Designing an antibody Fv against a bacterial response regulator

The target is a response regulator from a Bacillota bacterium, possibly one domain of it: MIRVLIADDYLPFRQVLKDFLETANPRLQVVVQASNGRDALNLLEKNPVDVALIDIRMPIMDGMELCRLIRKGWGQHIGIITYTGLNSPRLTAQALQTGADLHFVKPFELFALQSAVIKLGDSSKVAAVSVG

The starting Fv, with heavy (H:) and light (L:) chains each numbered sequentially: VH: QVQLQQSDAELVKPGASVKISCKASGYTFEEYNMHWAKQKPEQGLEWIGYINLLTDSTKYNEKFKGKATLTADKSSSTAYMQLNSLTSEDSAVYFCKRFDRGHWGQGTTLTVSS VL: DIQMTQSPASLSVSVGETVTITCRASENIFSSIAWYQQKQGKSPQLLVYAASKLADGVPSRFSGSGSGTQYSLKINSLQSEDFGSYYCQHYLMTPLTFGGGTRLEIK

Computed backbone of the complex, before any changes:
């Protein structure tokens, strides 16, 4: 089981992502959802997550700040995928530099997103075993 | 190599139930959700629902809630769809499909005849 | 629910012609669309997924395009084995609805 967080303030798209990911693969479960980075961080402290899907633009605490704080608090134990509607090579580079493992620009192909989630979820579990 | 082998055609009376099987081979059964679709003669395809083969949880098209029940047996790598309270409107070809890039069973023809 | 409006319902064409089949989604599906070919008495076979990606083993005369709500399947230089029925299906969210289909016949 790969446990997924979705942080996105736009509920309809957040529900689309959840429905697609769980429809696409039995190993994927969206265990927590948040509408801003502050709530996402609070939920991460209470709930184990393997992969975080983070919209860059959110109120209260944006996705860049959330990404930095996840890396500070959980290191590489959580895979991070960021996404945005703005196609900017500078923004893509900034997300990766901030700690995202992958960055997607809308419109993105949902099977590519699913494959990325599985790959990062598998890497997270392998890394945990290797530490032991 | 990947194969979804469905059970043989069924001829049944109205009001009966039927259970269609879909035996998977060539891959790890639990790695993909199993979906089901209905195709009536000279009509389009309808999505029925899926079963999560790790957790046994299901999701149904509202049109088929109460009509179809999806189950699986992991020890035999077989998914099942039971159709209840059959009427002539249930006469169709039913397909299982792996939720991936195009693996379908061969189809099972159901004929409901009084 | 997302509706898929597929056109035309049928076509009569000759071998060697170019064919275009269209699907319109009732809302943006973000290229989450597959195209299937179905021969008489057979199960559907995947041709294209993600709007434009060709499935393994599918001849290059098939191509898909589109974005948003408008999508197309194109068959260049039609071959005799290409006759049959074609369906689009979105896979963005449940229910995973199909288009009404297109029957492609020899003229």
């Amino acid at each position: 089981m790969i446990r997924v967080l979705i942080a996105d303030d736009y509920l309809p798209f957040r529900q689309v992502l959840k429905d697609f990911l769980e429809t696409a693969n039995p190993r994927l479960q969206v265990v927590v959802q948040a509408s801003n980075g502050r709530d996402a961080l609070n939920l991460l402290e209470k709930n184990p997550v393997d992969v975080a899907l983070i919209d860059i633009r959110m109120p209260i605490m944006d996705g860049m700040e959330l990404c930095r704080l996840i890396r500070k608090g959980w290191g590489q134990h959580i895979g991070i995928i960021t996404y945005t509607g703005l196609n900017s090579p500078r923004l893509t580079a900034q997300a990766l530099q901030t700690g995202a493992d992958l960055h997607f620009v809308k419109p993105f192909e949902l099977f590519a997103l699913q494959s990325a989630v599985i790959k990062l979820g598998d890497s997270s579990k392998v890394a945990a075993v290797s530490v032991g | 190599q990947v194969q979804l082998q469905q059970s043989d055609a069924e001829l049944v009376k109205p009001g009966a139930s039927v259970k269609i099987s879909c035996k998977a081979s060539g891959y790890t059964f639990e790695e993909y959700n199993m979906h089901w679709a209905k195709q009536k003669p000279e009509q389009g395809l309808e999505w029925i629902g899926y079963i999560n083969l790790l957790t046994d949880s299901t999701k149904y098209n509202e049109k088929f809630k109460g009509k179809a029940t999806l189950t699986a047996d992991k020890s035999s790598s077989t998914a099942y769809m039971q159709l209840n309270s059959l009427t002539s409107e249930d006469s169709a070809v039913y397909f299982c499909k792996r939720f991936d890039r195009g693996h379908w069973g061969q189809g099972t023809t159901l004929t409901v005849s009084s | 629910d997302i509706q898929m409006t597929q056109s035309p319902a049928s076509l009569s064409v000759s071998v060697g012609e170019t064919v275009t089949i269209t699907c319109r989604a009732s809302e943006n599906i973000f290229s989450s669309i597959a195209w299937y070919q179905q021969k008489q008495g057979k199960s559907p076979q995947l041709l294209v997924y993600a709007a434009s990606k060709l499935a393994d083993g599918v001849p290059s005369r098939f191509s898909g395009s589109g974005s948003g709500t408008q999508y197309s399947l194109k068959i260049n230089s039609l071959q005799s084995e290409d006759f049959g029925s074609y369906y689009c299906q979105h896979y963005l969210m449940t229910p995973l609805t199909f288009g009404g289909g297109t029957r492609l016949e020899i003229k």

Every structure and binding outcome here is computed rather than measured.

The first design is H:p.Asn33Thr + H:p.Asn52His. H:Asn33 hydrogen-bonds to the backbone of target Glu22 and Thr23, H:Asn52 to that of Pro26, and both rest against that proline. The variant shows reduced predicted binding, so the start remains the current lead. No reliable pose emerges. Backbone hydrogen bonds demand precise geometry, which the replacements may not reproduce.

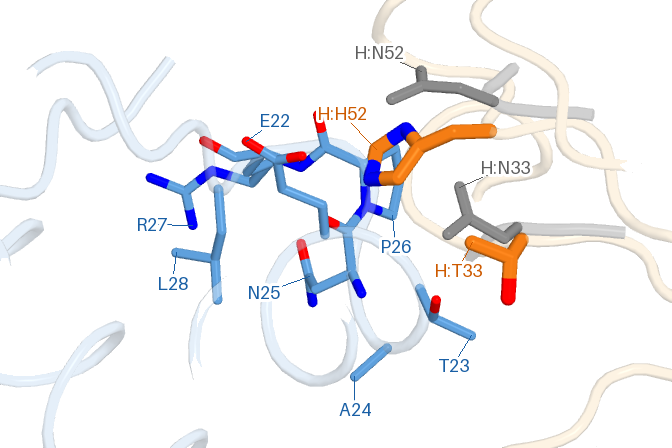
H:p.Asn33Thr + H:p.Asn52His overlaid on the earlier pose near target Glu22 to Leu28, with old side chains gray, new ones orange and target residues blue. These views use one predicted model apiece and draw its polar contacts as dashes; the text counts only contacts that most of the models share.

Next comes L:p.Tyr91Leu + L:p.Leu96Tyr. In CDR-L3, L:Tyr91 lies against target Phe20 and Phe111, while L:Leu96 grazes Thr23. The variant is predicted to be affinity-lowering and is dropped. Its placement is uncertain, but a ring at L:96 apparently cannot make up for one lost beside the two phenylalanines.

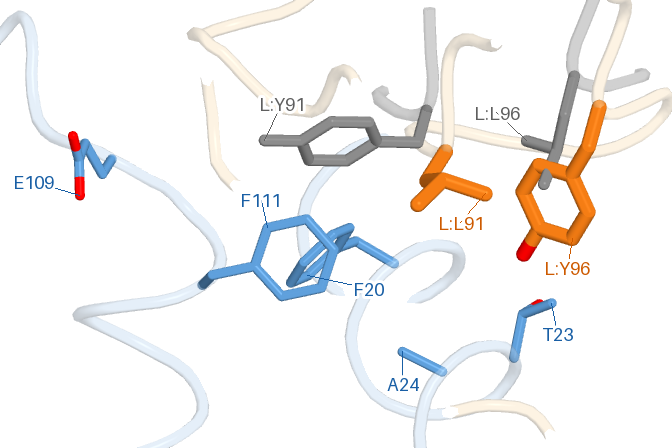
L:p.Tyr91Leu + L:p.Leu96Tyr with target Phe20, Thr23 and Phe111.

Consider H:p.Asp100Ser + L:p.Met93Ile. H:Asp100 has no consistent contact, and L:Met93 leans on target Val16 and Asp19. Predicted affinity improves, making this the current lead. L:Ile93 keeps both contacts, while H:Ser100 and the framework residue L:Tyr49 now meet target Phe111. Removing a charge near that hydrophobic ring may help, though either swap could be responsible.

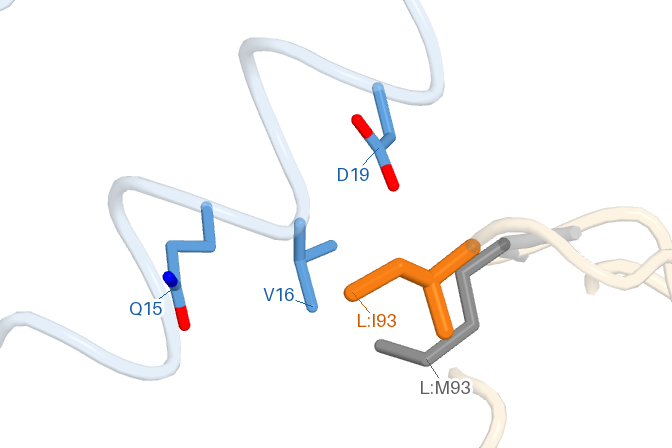
L:p.Met93Ile with target Gln15, Val16 and Asp19.

H:p.Asn33His + H:p.Tyr50Phe changes the asparagine bonded to the target's Glu22 and Thr23 backbone, along with a tyrosine resting on Thr23. Placed in the current lead, the pair seems strongly unfavorable to predicted binding and is discarded. The model finds no convincing pose. Histidine may fit the asparagine's site poorly, and phenylalanine lacks a hydroxyl that could matter.

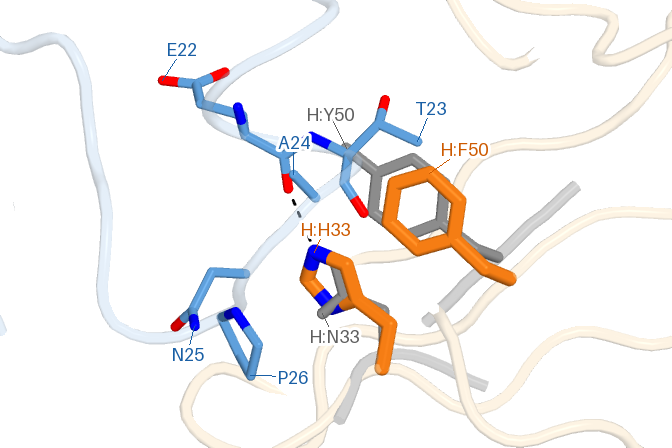
H:p.Asn33His + H:p.Tyr50Phe with target Glu22 to Pro26.

In H:p.Tyr50Phe + L:p.Tyr49Lys, the old tyrosines touch target Thr23 and Phe111, respectively. The variant shows greatly reduced predicted binding, and the current lead stands. With no dependable pose, we can only infer that charged lysine is a poor partner for Phe111. Both designs containing H:Phe50 fare badly, but neither tests it alone.

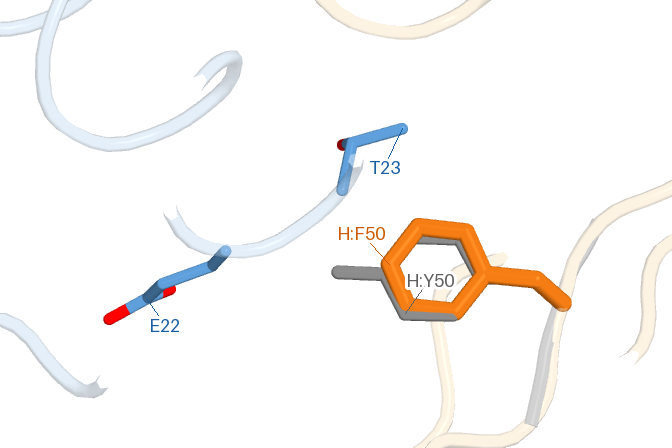
H:p.Tyr50Phe overlaid on the earlier pose beside target Glu22 and Thr23.

Now take H:p.Asn52Pro + L:p.Ala50Asn. H:Asn52 bonds to the backbone of target Pro26, and L:Ala50 sits against Glu109. The variant is computed to be strongly affinity-lowering and is set aside. Its binding mode is unresolved. Proline cannot donate a hydrogen bond, and asparagine may crowd the space that alanine fits.

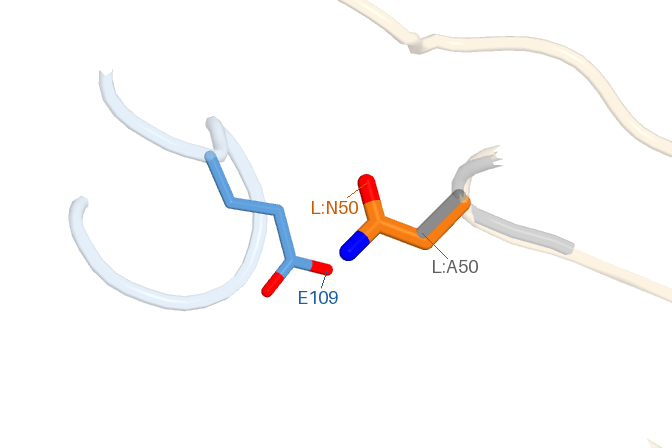
L:p.Ala50Asn overlaid on the earlier pose beside target Glu109.

L:p.Phe30Met + L:p.Ser31Asn alters CDR-L1, where L:Phe30 touches target Phe13 and L:Ser31 has no lasting partner. Predicted affinity rises greatly, and this becomes the current lead. L:Met30 still touches Phe13, and L:Asn31 holds no steady contact either, so the contacts do not explain the gain. Flexible methionine might settle against the ring more comfortably.

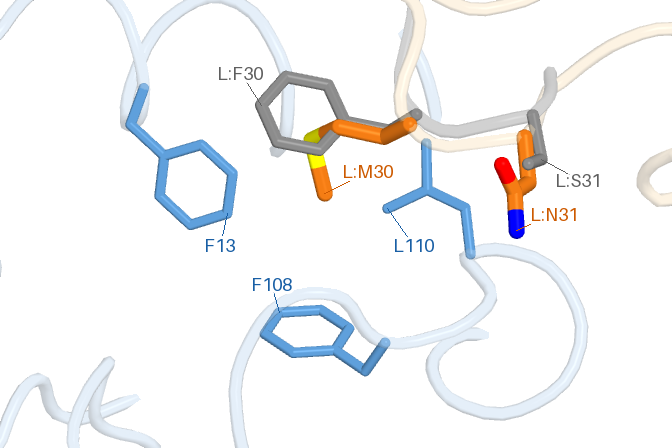
L:p.Phe30Met + L:p.Ser31Asn with target Phe13, Phe108 and Leu110.

The next design is L:p.Leu92Arg + L:p.Leu96Asn. L:Leu92 rests on target Val16, and L:Leu96 only brushes Thr23. The pair appears highly unfavorable to modelled binding and is not kept. No trustworthy pose results. Both swaps replace hydrophobic side chains with polar ones, and arginine in particular seems ill suited to covering a valine.

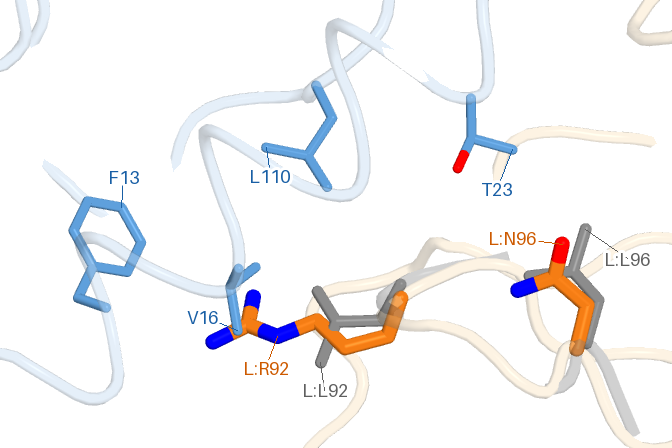
L:p.Leu92Arg + L:p.Leu96Asn with target Phe13, Val16, Thr23 and Leu110.

H:p.Arg101Asp + H:p.Gly102Pro changes two CDR-H3 residues, neither in regular contact with the target. The variant shows improved predicted binding and takes over as the current lead. The new residues also lack steady contacts, but others shift. H:Phe99 reaches target Phe20, H:Ser100 trades its Phe111 contact for a hydrogen bond to the Ala24 backbone, and L:Lys53 nestles against Glu109. The effect is probably indirect, perhaps through proline restricting the loop's shape.

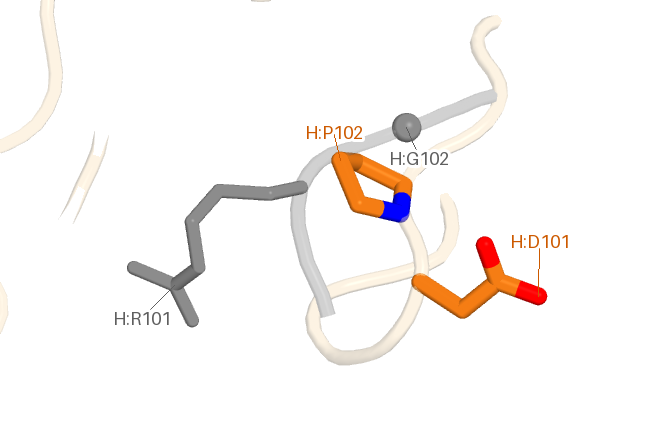
H:p.Arg101Asp + H:p.Gly102Pro, with the old binder overlaid on the new pose and no target residue close enough to draw.

Turn to H:p.Leu54Phe + L:p.Thr94Ala. H:Leu54 covers target Pro26 and Arg27, while L:Thr94 touches Asp19 and hydrogen-bonds to it through both backbone and side chain. The variant is predicted to be severely affinity-lowering, leaving the current lead in place. The pose is uncertain. Alanine has no hydroxyl to offer the carboxylate, and phenylalanine may be too bulky for the leucine's site.

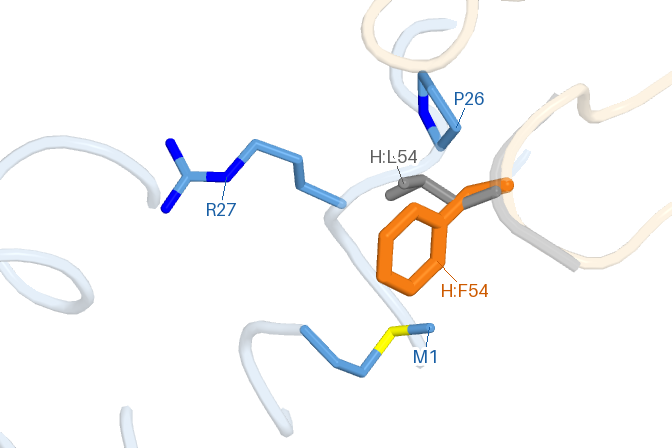
H:p.Leu54Phe with target Met1, Pro26 and Arg27.

In H:p.Asn52Leu + H:p.Phe99Val, the old asparagine bonds to the target's Pro26 backbone, and the old phenylalanine spans Phe20, Thr23, Ala24 and Phe111. Computed affinity falls far below the current lead, and the pair is dropped. The complex cannot be placed reliably. Leucine's side chain cannot hydrogen-bond, and valine is probably too short to fill the ring's place.

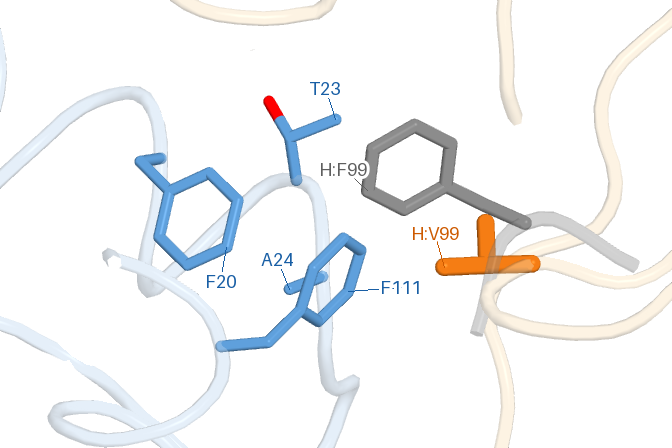
H:p.Phe99Val overlaid on the earlier pose among target Phe20, Thr23, Ala24 and Phe111.

H:p.Ser100Asp + L:p.Met30Tyr replaces the serine bonded to the target's Ala24 backbone and the methionine on Phe13. The combination looks very unfavorable to predicted binding and is rejected. It yields no clear pose. Aspartate returns to H:100 and a ring to L:30, both features that earlier improvements removed, so either may be costly.

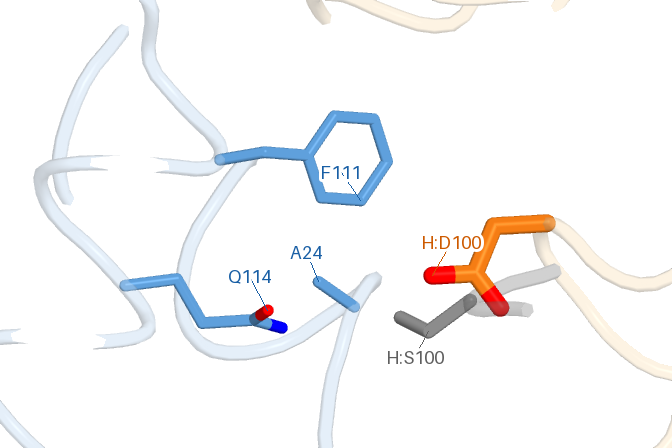
H:p.Ser100Asp with target Ala24, Phe111 and Gln114.

Next is H:p.Glu31Leu + H:p.Tyr32Val in CDR-H1. Both old residues skim target Pro26, and H:Glu31 also skims Asn25. The variant shows sharply reduced predicted binding and is not carried forward. The replacements still graze Pro26, but H:Asn52 loses its hydrogen bond there and H:Thr55 loses contact with target Met1. These peripheral positions may help hold the neighboring CDR-H2 in place.

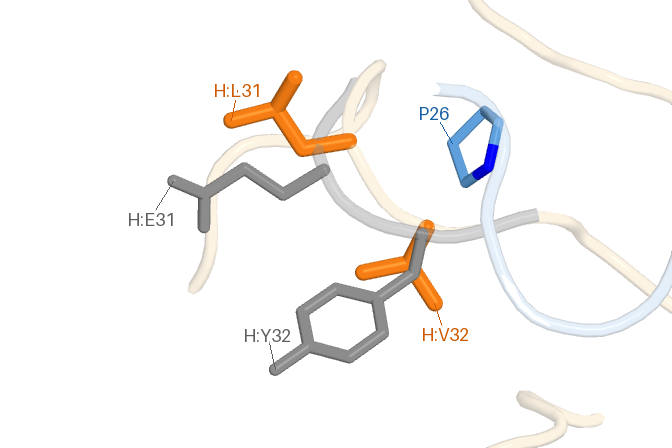
H:p.Glu31Leu + H:p.Tyr32Val with target Pro26.

L:p.Tyr91Thr + L:p.Leu96Asp revisits the ring against target Phe20 and Phe111 and the leucine just reaching Thr23. The variant is modelled as strongly affinity-lowering, so the current lead stays. No pose is well supported. Threonine, like leucine earlier, probably covers the phenylalanines less well, although L:96 changes in both designs and may share the blame.

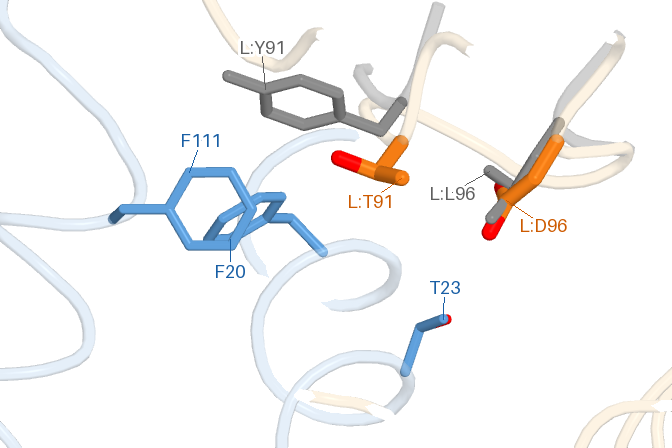
L:p.Tyr91Thr + L:p.Leu96Asp with target Phe20, Thr23 and Phe111.

Consider H:p.Asn33Ser + L:p.Lys53Asn. H:Asn33 bonds to the target's Glu22 and Thr23 backbone, and L:Lys53 forms a salt bridge with Glu109. Predicted affinity declines steeply, and the current lead is retained. The pose is again in doubt. Serine may be too short to make both bonds, and neutral asparagine cannot form a salt bridge.

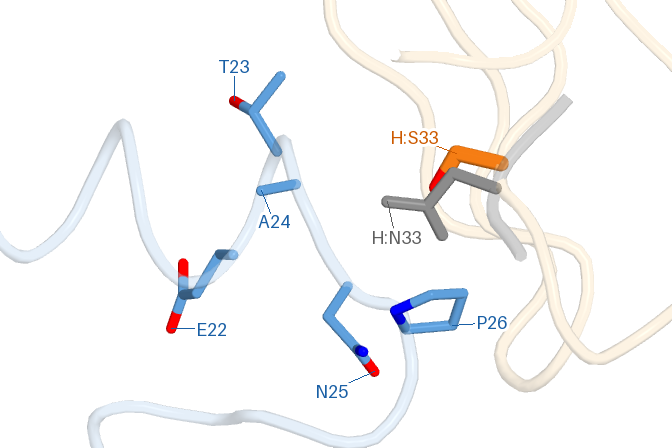
H:p.Asn33Ser overlaid on the earlier pose beside target Glu22 to Pro26.

The best design overall carries H:p.Asp100Ser + H:p.Arg101Asp + H:p.Gly102Pro + L:p.Phe30Met + L:p.Ser31Asn + L:p.Met93Ile. It has a confidently modelled interface and far better predicted binding than the start.

Its sequence is: VH: QVQLQQSDAELVKPGASVKISCKASGYTFEEYNMHWAKQKPEQGLEWIGYINLLTDSTKYNEKFKGKATLTADKSSSTAYMQLNSLTSEDSAVYFCKRFSDPHWGQGTTLTVSS VL: DIQMTQSPASLSVSVGETVTITCRASENIMNSIAWYQQKQGKSPQLLVYAASKLADGVPSRFSGSGSGTQYSLKINSLQSEDFGSYYCQHYLITPLTFGGGTRLEIK

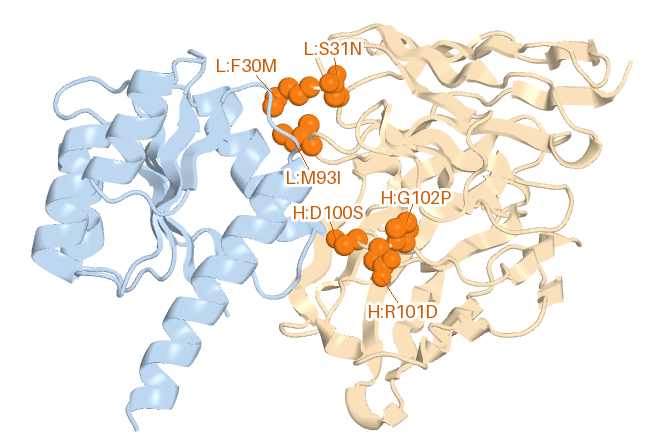
The whole final complex, with the target pale blue, the binder pale orange and side chains that differ from the start as orange spheres.

Because the swaps come in pairs, each position's preference is an inference. The predictions favor hydrophobic cover for the target's nonpolar helical surface: aromatic H:Phe99 and L:Tyr91 on Phe20 and Phe111, aliphatic L:Leu92 and L:Ile93 on Val16, and flexible L:Met30 on Phe13. Along target Glu22 to Arg27, they favor compact backbone hydrogen-bonding partners, H:Asn33, H:Asn52 and H:Ser100, flanked by H:Tyr50 and H:Leu54. The target's acids suit complementary partners, with H:Lys59 and L:Thr94 at Asp19 and L:Lys53 at Glu109.

The predictions also favor keeping H:Asp101, H:Pro102, L:Asn31, H:Glu31, H:Tyr32 and L:Leu96, despite their minimal contact. They argue against replacing the two heavy-chain asparagines, shrinking the rings on Phe20 and Phe111, putting charges beside the hydrophobic surface, or removing the partners of the target's acids.